# Designing a minibinder against an acyl-CoA thioesterase from Alphaproteobacteria

Target sequence: MPADANPAGDIFGGWLMAHMDMAAGIVAARHCKGRAATVAVEAMKFLQPVRVGDEVSVYADLVQTGRTSMTIDVEAWRRDRTGDERSRVTQARFIFVALDAERRSRVIPRSESEDASNQSQ

Starting binder sequence: RRSIRELFLETYREAVPRGRAPVIFARLEEEEEDGERWLVIRYAVPIEDERGRLLDVREHVERYLLPR

Modelled complex:
């Protein structure tokens, strides 16, 4: 095959997309304290190939919360095993919705800070 | 050679571009067995308590047959 073939990278690309969704789901489920499901993926960008020997880190950050929805930015970064050079491989924005037991959307409970010293005096 | 757990913990402790630990850390390797080539993806996912403290790291391995 030509030297430009990268079957390992092709397989990993599919793996990575699935695990970016998983990473966002972990963040979503933690935030809404229950079930959540992906409803949209936006602005998917494939920036760099990944090759055998690379180490890949996936980061997921909750960036917006609606009444039932959560917007989570996900980035994947690579680093080769021998260097400190890092570059972003893939990024996307995931939209999750909190679900009840019947798989209907549910309102995300608001997190209250610890009891404030709420002394009406 | 350090395990995926050790590599995850090293990365978890270091500053990253976003200032947070990764949710998934993976390493890609190629292995050969009986004349066949395999892509091996080893990855780690944190297990945290209710306060967000790292309790453990769950490790996974997946293998995919590569063309010759």
């Amino acid at each position: 095959m030509p030297a430009d073939a990268n079957p390992a990278g092709d397989i990993f690309g599919g793996w990575l997309m699935a695990h970016m969704d998983m990473a966002a789901g972990i963040v979503a489920a933690r935030h809404c304290k229950g079930r959540a499901a992906t409803v949209a993926v936006e602005a998917m960008k494939f920036l760099q190939p990944v090759r055998v020997g690379d180490e890949v880190s996936v980061y997921a950050d909750l960036v917006q919360t609606g009444r039932t929805s959560m917007t989570i930015d996900v980035e994947a970064w690579r680093r080769d095993r021998t260097g400190d050079e890092r570059s972003r491989v893939t990024q996307a924005r995931f939209i999750f919705v909190a679900l009840d037991a019947e798989r209907r959307s549910r309102v995300i409970p608001r997190s209250e800070s610890e009891d404030a010293s709420n002394q009406s005096q | 050679r350090r395990s995926i757990r050790e590599l995850f913990l090293e990365t978890y402790r270091e500053a990253v571009p976003r200032g947070r630990a990764p949710v998934i850390f993976a390493r890609l390797e190629e292995e050969e067995e009986d004349g066949e080539r395999w892509l091996v993806i080893r990855y780690a996912v944190p297990i945290e308590d209710e306060r967000g403290r790292l309790l453990d790291v769950r490790e996974h391995v997946e293998r995919y047959l590569l063309p010759r």

All structures and outcomes here were computed rather than measured, with each edit's effect deduced from a prediction of how the two chains meet.

## The helix and the outer strands

The first mutant combined two binder edits, Glu14 to Gln in the helix and Leu28 to Ile in the first strand, and its predicted affinity was about the same as that of the starting design. Glu14 had formed a salt bridge with target Arg79, which the neutral Gln only grazed, although binder Thr11 gained a hydrogen bond to that arginine. Ile28 kept the leucine's contact with target Phe12 and its backbone hydrogen bonds to Gly53 and Asp54, while trading Val50 for Val52 and Val56. The starting design remained the template, the best design so far and the basis for the next mutant.

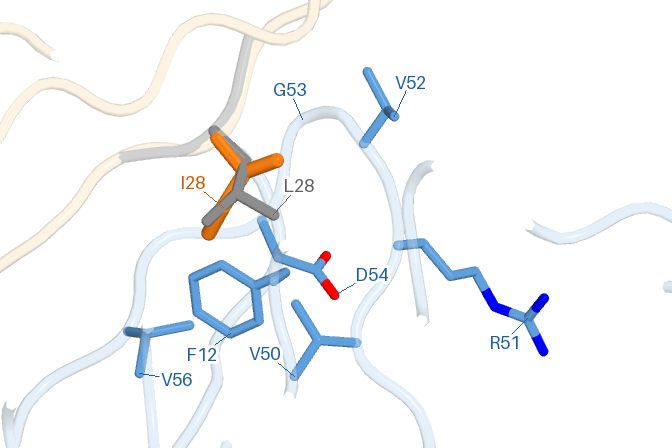
Binder Leu28 to Ile, with the old side chain in gray, the new one in orange, and target residues including Phe12, Val50, Val52 and Val56 in blue. Here and below, any dashes link polar atoms that lie close in one sampled model; only those that persist from model to model count as bonds in the text.

Changing Glu62 to Asp, in the binder's third strand, had a neutral predicted effect. The shorter acid still accepted a hydrogen bond from target Trp15, so side-chain length seemed to matter little here. The template was unchanged.

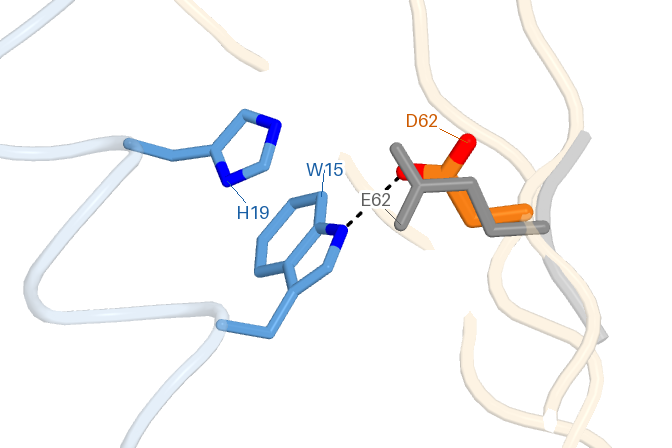
Binder Glu62 to Asp beside target Trp15 and His19.

Leu28 to Ile, this time alone, was not expected to alter affinity appreciably. The isoleucine retained the backbone hydrogen bonds and the contacts with target Phe12 and Val50, and also reached Val52 and Val56. This greasy patch apparently accepted either isomer, and touching more of it brought no evident benefit. Leu28 stayed.

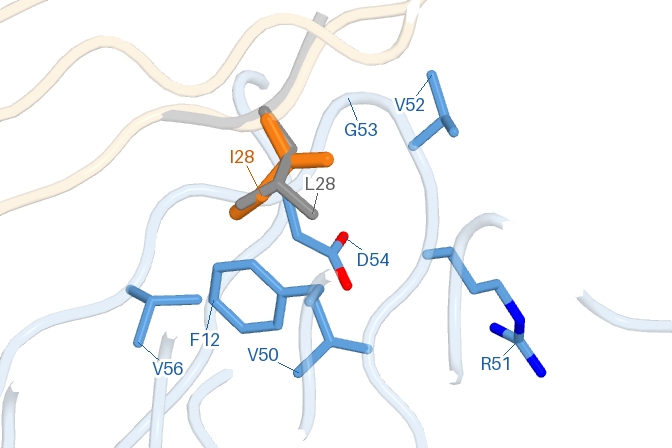
Binder Leu28 to Ile among target Phe12, Val50, Val52 and Val56.

With Leu7 to Gln in the binder's helix, predicted binding was essentially unchanged. The leucine had scarcely reached target Glu55, whereas the glutamine donated a hydrogen bond to it. Such a bond may gain little because both partners must give up bonds to water to form it. The edit was not kept.

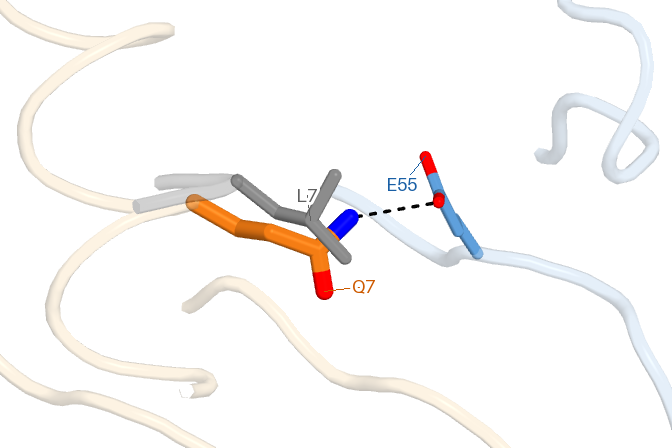
Binder Leu7 to Gln next to target Glu55.

Leu66 to Phe, in the loop near the binder's C-terminus, was predicted neither to strengthen nor to weaken binding. Both side chains rested against Pro7 and Ala8 in a target helix. The aromatic ring found no new partner, and the template kept its leucine.

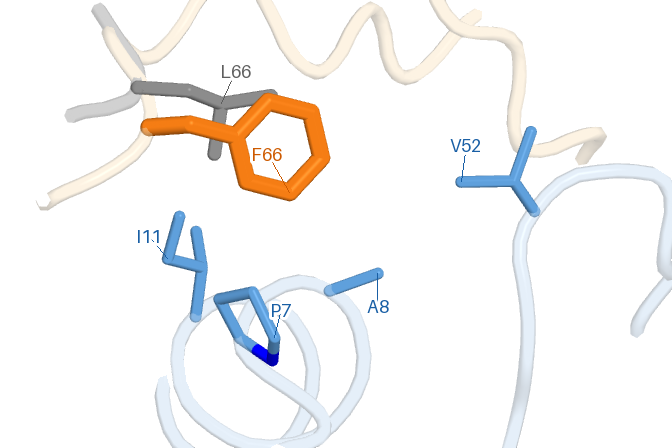
Binder Leu66 to Phe with target Pro7, Ala8, Ile11 and Val52.

## The sheet face over target Trp15

Replacing binder Glu62 with Met left predicted affinity about level. The hydrogen bond to target Trp15 disappeared, and the methionine made only glancing contact with the ring. Together with the Asp mutant, this suggested that the bond was dispensable. Glu62 was retained.

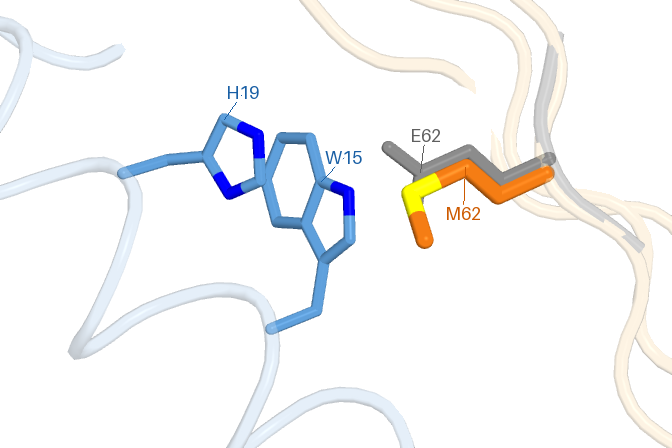
Binder Glu62 to Met near target Trp15 and His19.

Ile41 to His, in the binder's second strand, was expected to reduce affinity greatly. The isoleucine had nestled against target Phe12 and Trp15. Histidine kept Trp15 and formed a hydrogen bond with target His19, but lost Phe12. Nearby, binder Tyr43 lost its contact with Trp15 and its own hydrogen bond to His19, and binder Glu62 lost its bond to Trp15. A polar ring was probably a poor replacement for a hydrocarbon side chain against these aromatics, and it seemed to disturb its neighbors too. The mutant was discarded.

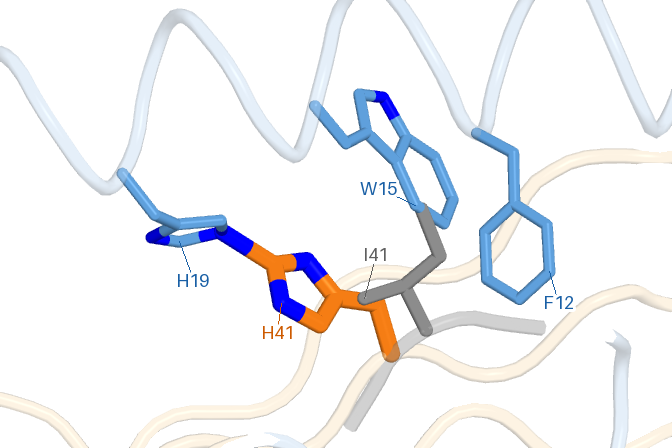
Binder Ile41 to His against target Phe12, Trp15 and His19.

## The paired strand and its surroundings

For Ala21 to Met, in the loop leading into the binder's first strand, the predicted effect was positive. Ala21 had only brushed target Tyr59. The backbone of Met21 hydrogen-bonded to the backbone of target Ala60 and also to Asp61, extending the pairing between the binder's first strand and the target's sheet. Elsewhere, binder Thr11 met target Tyr59 and binder Arg27 formed a salt bridge with target Glu55, while some other contacts lapsed.

The new bonds at position 21 used main-chain atoms, which alanine also has, so they did not by themselves explain the gain. The longer side chain may have favored a different seating of the loop. This mutant became the template.

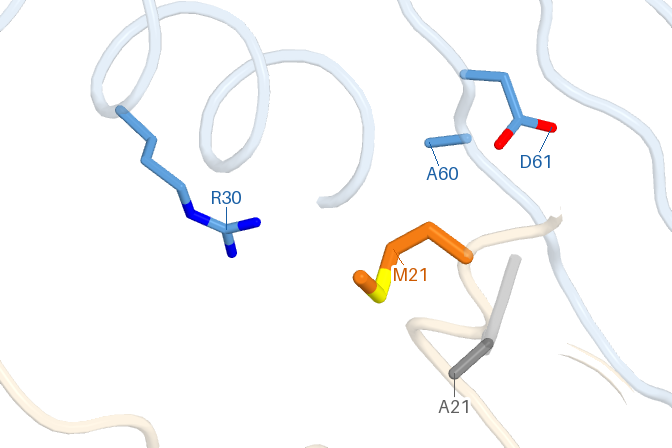
Binder Ala21 to Met near target Arg30, Ala60 and Asp61, with the old binder laid onto the new pose.

Trimming Ile24 to Ala in the binder's first strand made little difference to predicted binding. Contact with target His19 was lost, but the alanine still touched Val58 and kept the backbone hydrogen bonding to it. Binder Val23, Phe25 and Ala26 also picked up contacts, which may have compensated. The backbone pairing here appeared to matter more than side-chain bulk. Ile24 remained in the template.

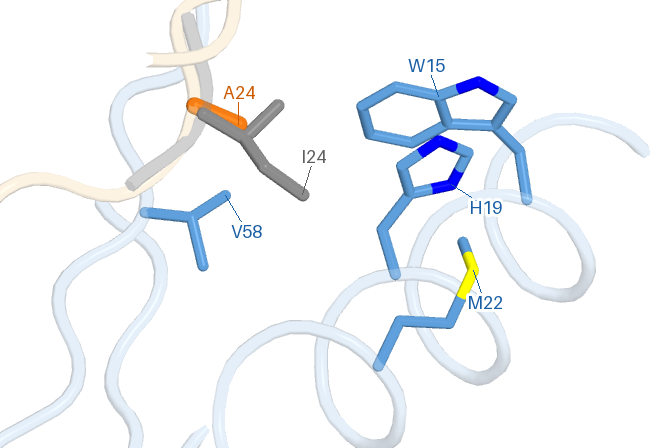
Binder Ile24 to Ala with target Trp15, His19, Met22 and Val58.

The next mutant paired Arg20 to Lys in the loop with Ile41 to Asp in the second strand, and predicted binding was much weaker. Arg20 had lain against target Tyr59 and formed salt bridges with Asp61 and Glu75, whereas lysine kept only the tyrosine contact. The backbone bonds of binder Met21 vanished as well. Asp41 hydrogen-bonded to target Trp15 and His19 but, like His41, lost Phe12.

Placing a charge against aromatic side chains was probably costly, in line with the histidine result. The damage could not be divided between the two edits, however, and neither was kept.

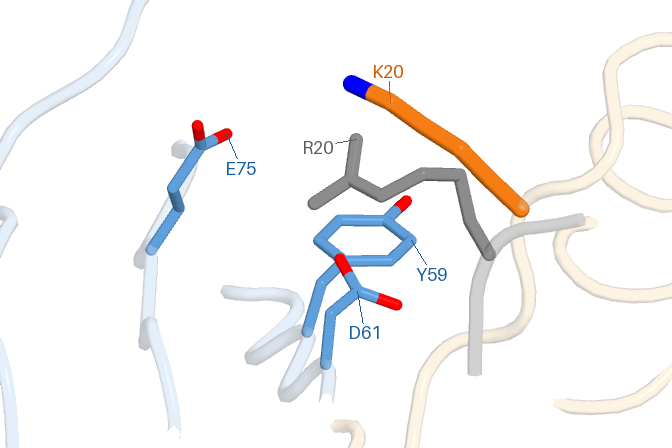
Binder Arg20 to Lys beside target Tyr59, Asp61 and Glu75.

When binder Met21 was changed to Lys, predicted affinity stayed close to the template's. Lys21 only skimmed target Val58, Tyr59 and Ala60, and the backbone hydrogen bonds to Ala60 and Asp61 were gone. The Thr11 and Arg27 contacts that had arrived with methionine also disappeared. Those interactions therefore seemed unnecessary for the earlier gain. Met and Lys share a long, flexible side chain, but the contacts did not reveal why that might help. Met21 was carried forward.

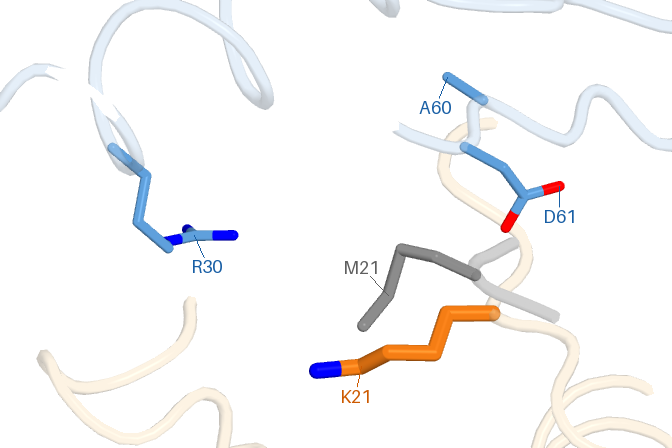
Binder Met21 to Lys near target Arg30, Ala60 and Asp61.

Glu30 to Lys in the first strand, together with Leu39 to Met in the second, was predicted to weaken binding. Glu30 had leaned on target Val52, which the lysine hardly touched. Leu39 had covered target Ala8 and Ile11, while methionine shifted to Ile11 and Phe12. Looser packing at either site could have been responsible, since neither edit was tried alone. The template stood.

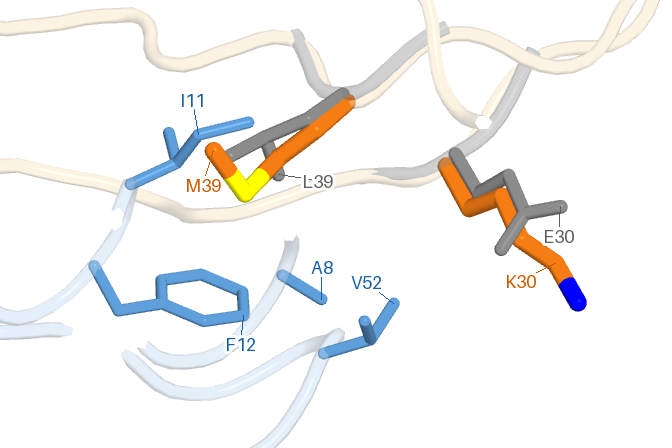
Binder Leu39 to Met and Glu30 to Lys with target Ala8, Ile11, Phe12 and Val52.

Pro22 to Leu and Val23 to Ala, made together where the binder's loop enters the first strand, were expected to enhance affinity. Proline had touched target Tyr59, and leucine spanned both Tyr59 and Ser57. Binder Ala23 gave up the valine's contact with the target's own Ala23 but preserved the backbone hydrogen bonding to target Val58.

Leucine may have covered the target's sheet more fully, and removing proline's ring may have freed the backbone. The smaller residue at position 23 could also have eased the fit, so neither edit could be credited alone. Both entered the template.

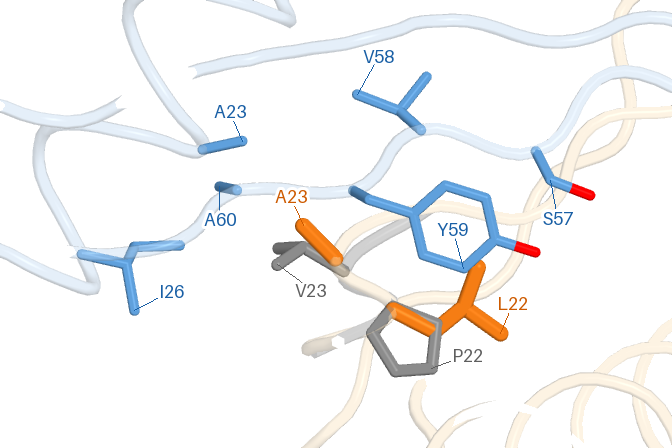
Binder Pro22 to Leu and Val23 to Ala with target Ala23, Ile26, Ser57, Val58, Tyr59 and Ala60.

## The sheet face and its rim

Binder Glu62 to His produced no clear change in predicted affinity. Histidine kept a hydrogen bond to target Trp15 and added packing against it. With Glu, Asp, Met and His each making little difference, this position appeared broadly tolerant. The edit was left out.

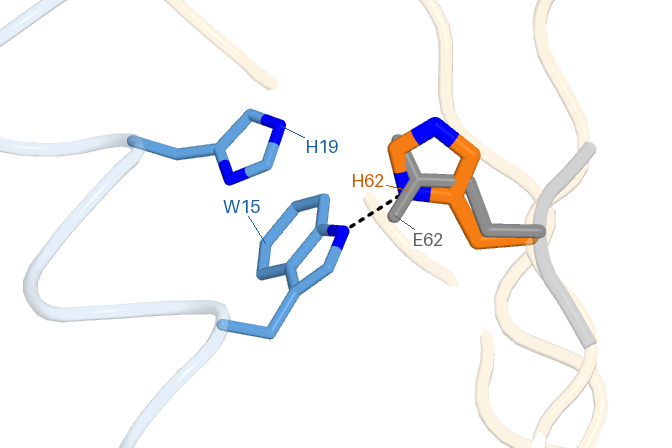
Binder Glu62 to His beside target Trp15 and His19.

The predicted effect of Glu29 to Val, in the binder's first strand, was negligible. Both residues had only marginal contact with target Val52, so the hydrophobic replacement presumably had little to pack against. The template kept Glu29.

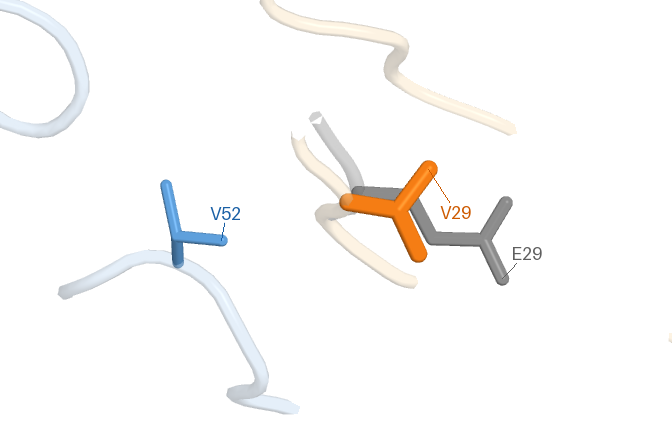
Binder Glu29 to Val near target Val52.

With Ile41 to Lys and Tyr43 to Phe, both in the binder's second strand, predicted affinity was far lower. Lys41 touched target Trp15 but lost Phe12. Phe43 still lay against target His19, but it lacked the hydroxyl for a hydrogen bond and no longer contacted Trp15. Binder Leu28, Glu30 and Leu39 also lost contacts with target Val50, Val52 and Ala8, respectively.

Every polar or charged replacement of Ile41 had thus lost Phe12 and come with a large predicted penalty. That pointed toward the lysine, although a contribution from Phe43 could not be excluded. Neither edit was adopted.

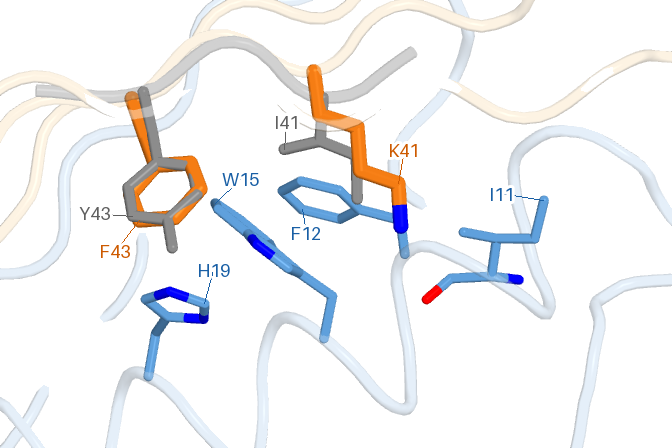
Binder Ile41 to Lys and Tyr43 to Phe with target Ile11, Phe12, Trp15 and His19.

## The whole interface

The best design carried Ala21 to Met, Pro22 to Leu and Val23 to Ala. Its predicted binding was much stronger than that of the starting design, and its interface was modelled with confidence.

Final binder sequence: RRSIRELFLETYREAVPRGRMLAIFARLEEEEEDGERWLVIRYAVPIEDERGRLLDVREHVERYLLPR

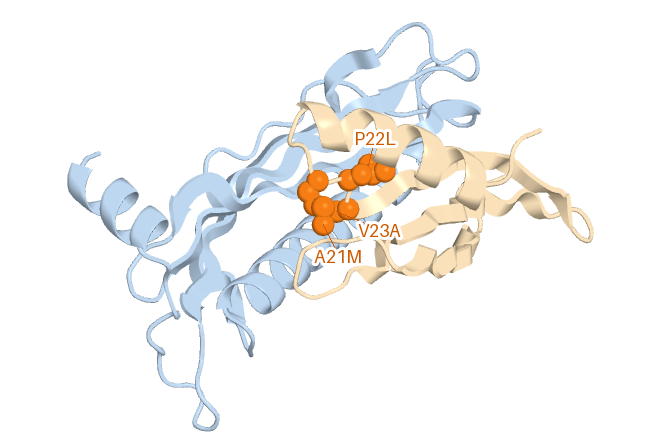
The final complex, with the target in pale blue, the binder in pale orange, and the side chains that differ from the start as orange spheres.

The predictions favored a binder that paired a strand with the target's sheet and laid a hydrophobic face over the neighboring helices. Binder residues 23, 24, 26 and 28 supplied backbone hydrogen bonds to target Val58, Val56, Asp54 and Gly53. The gains came at the entry to this strand, with a long side chain at position 21 (Met or Lys) and the combination of Leu22, over target Ser57 and Tyr59, with a small Ala23.

On the hydrophobic face, the clearest preference was for a nonpolar side chain such as Ile at binder position 41, against target Phe12 and Trp15. Position 28 accepted either Leu or Ile. Binder Arg20, Glu30, Leu39 and Tyr43 seemed worth preserving, although they were changed only alongside other edits. Positions 7, 14, 24, 29, 62 and 66 tolerated the replacements tried, and extra contacts there brought no predicted gain. Above all, the predictions argued against a polar or charged residue at position 41, even one that offered new hydrogen bonds.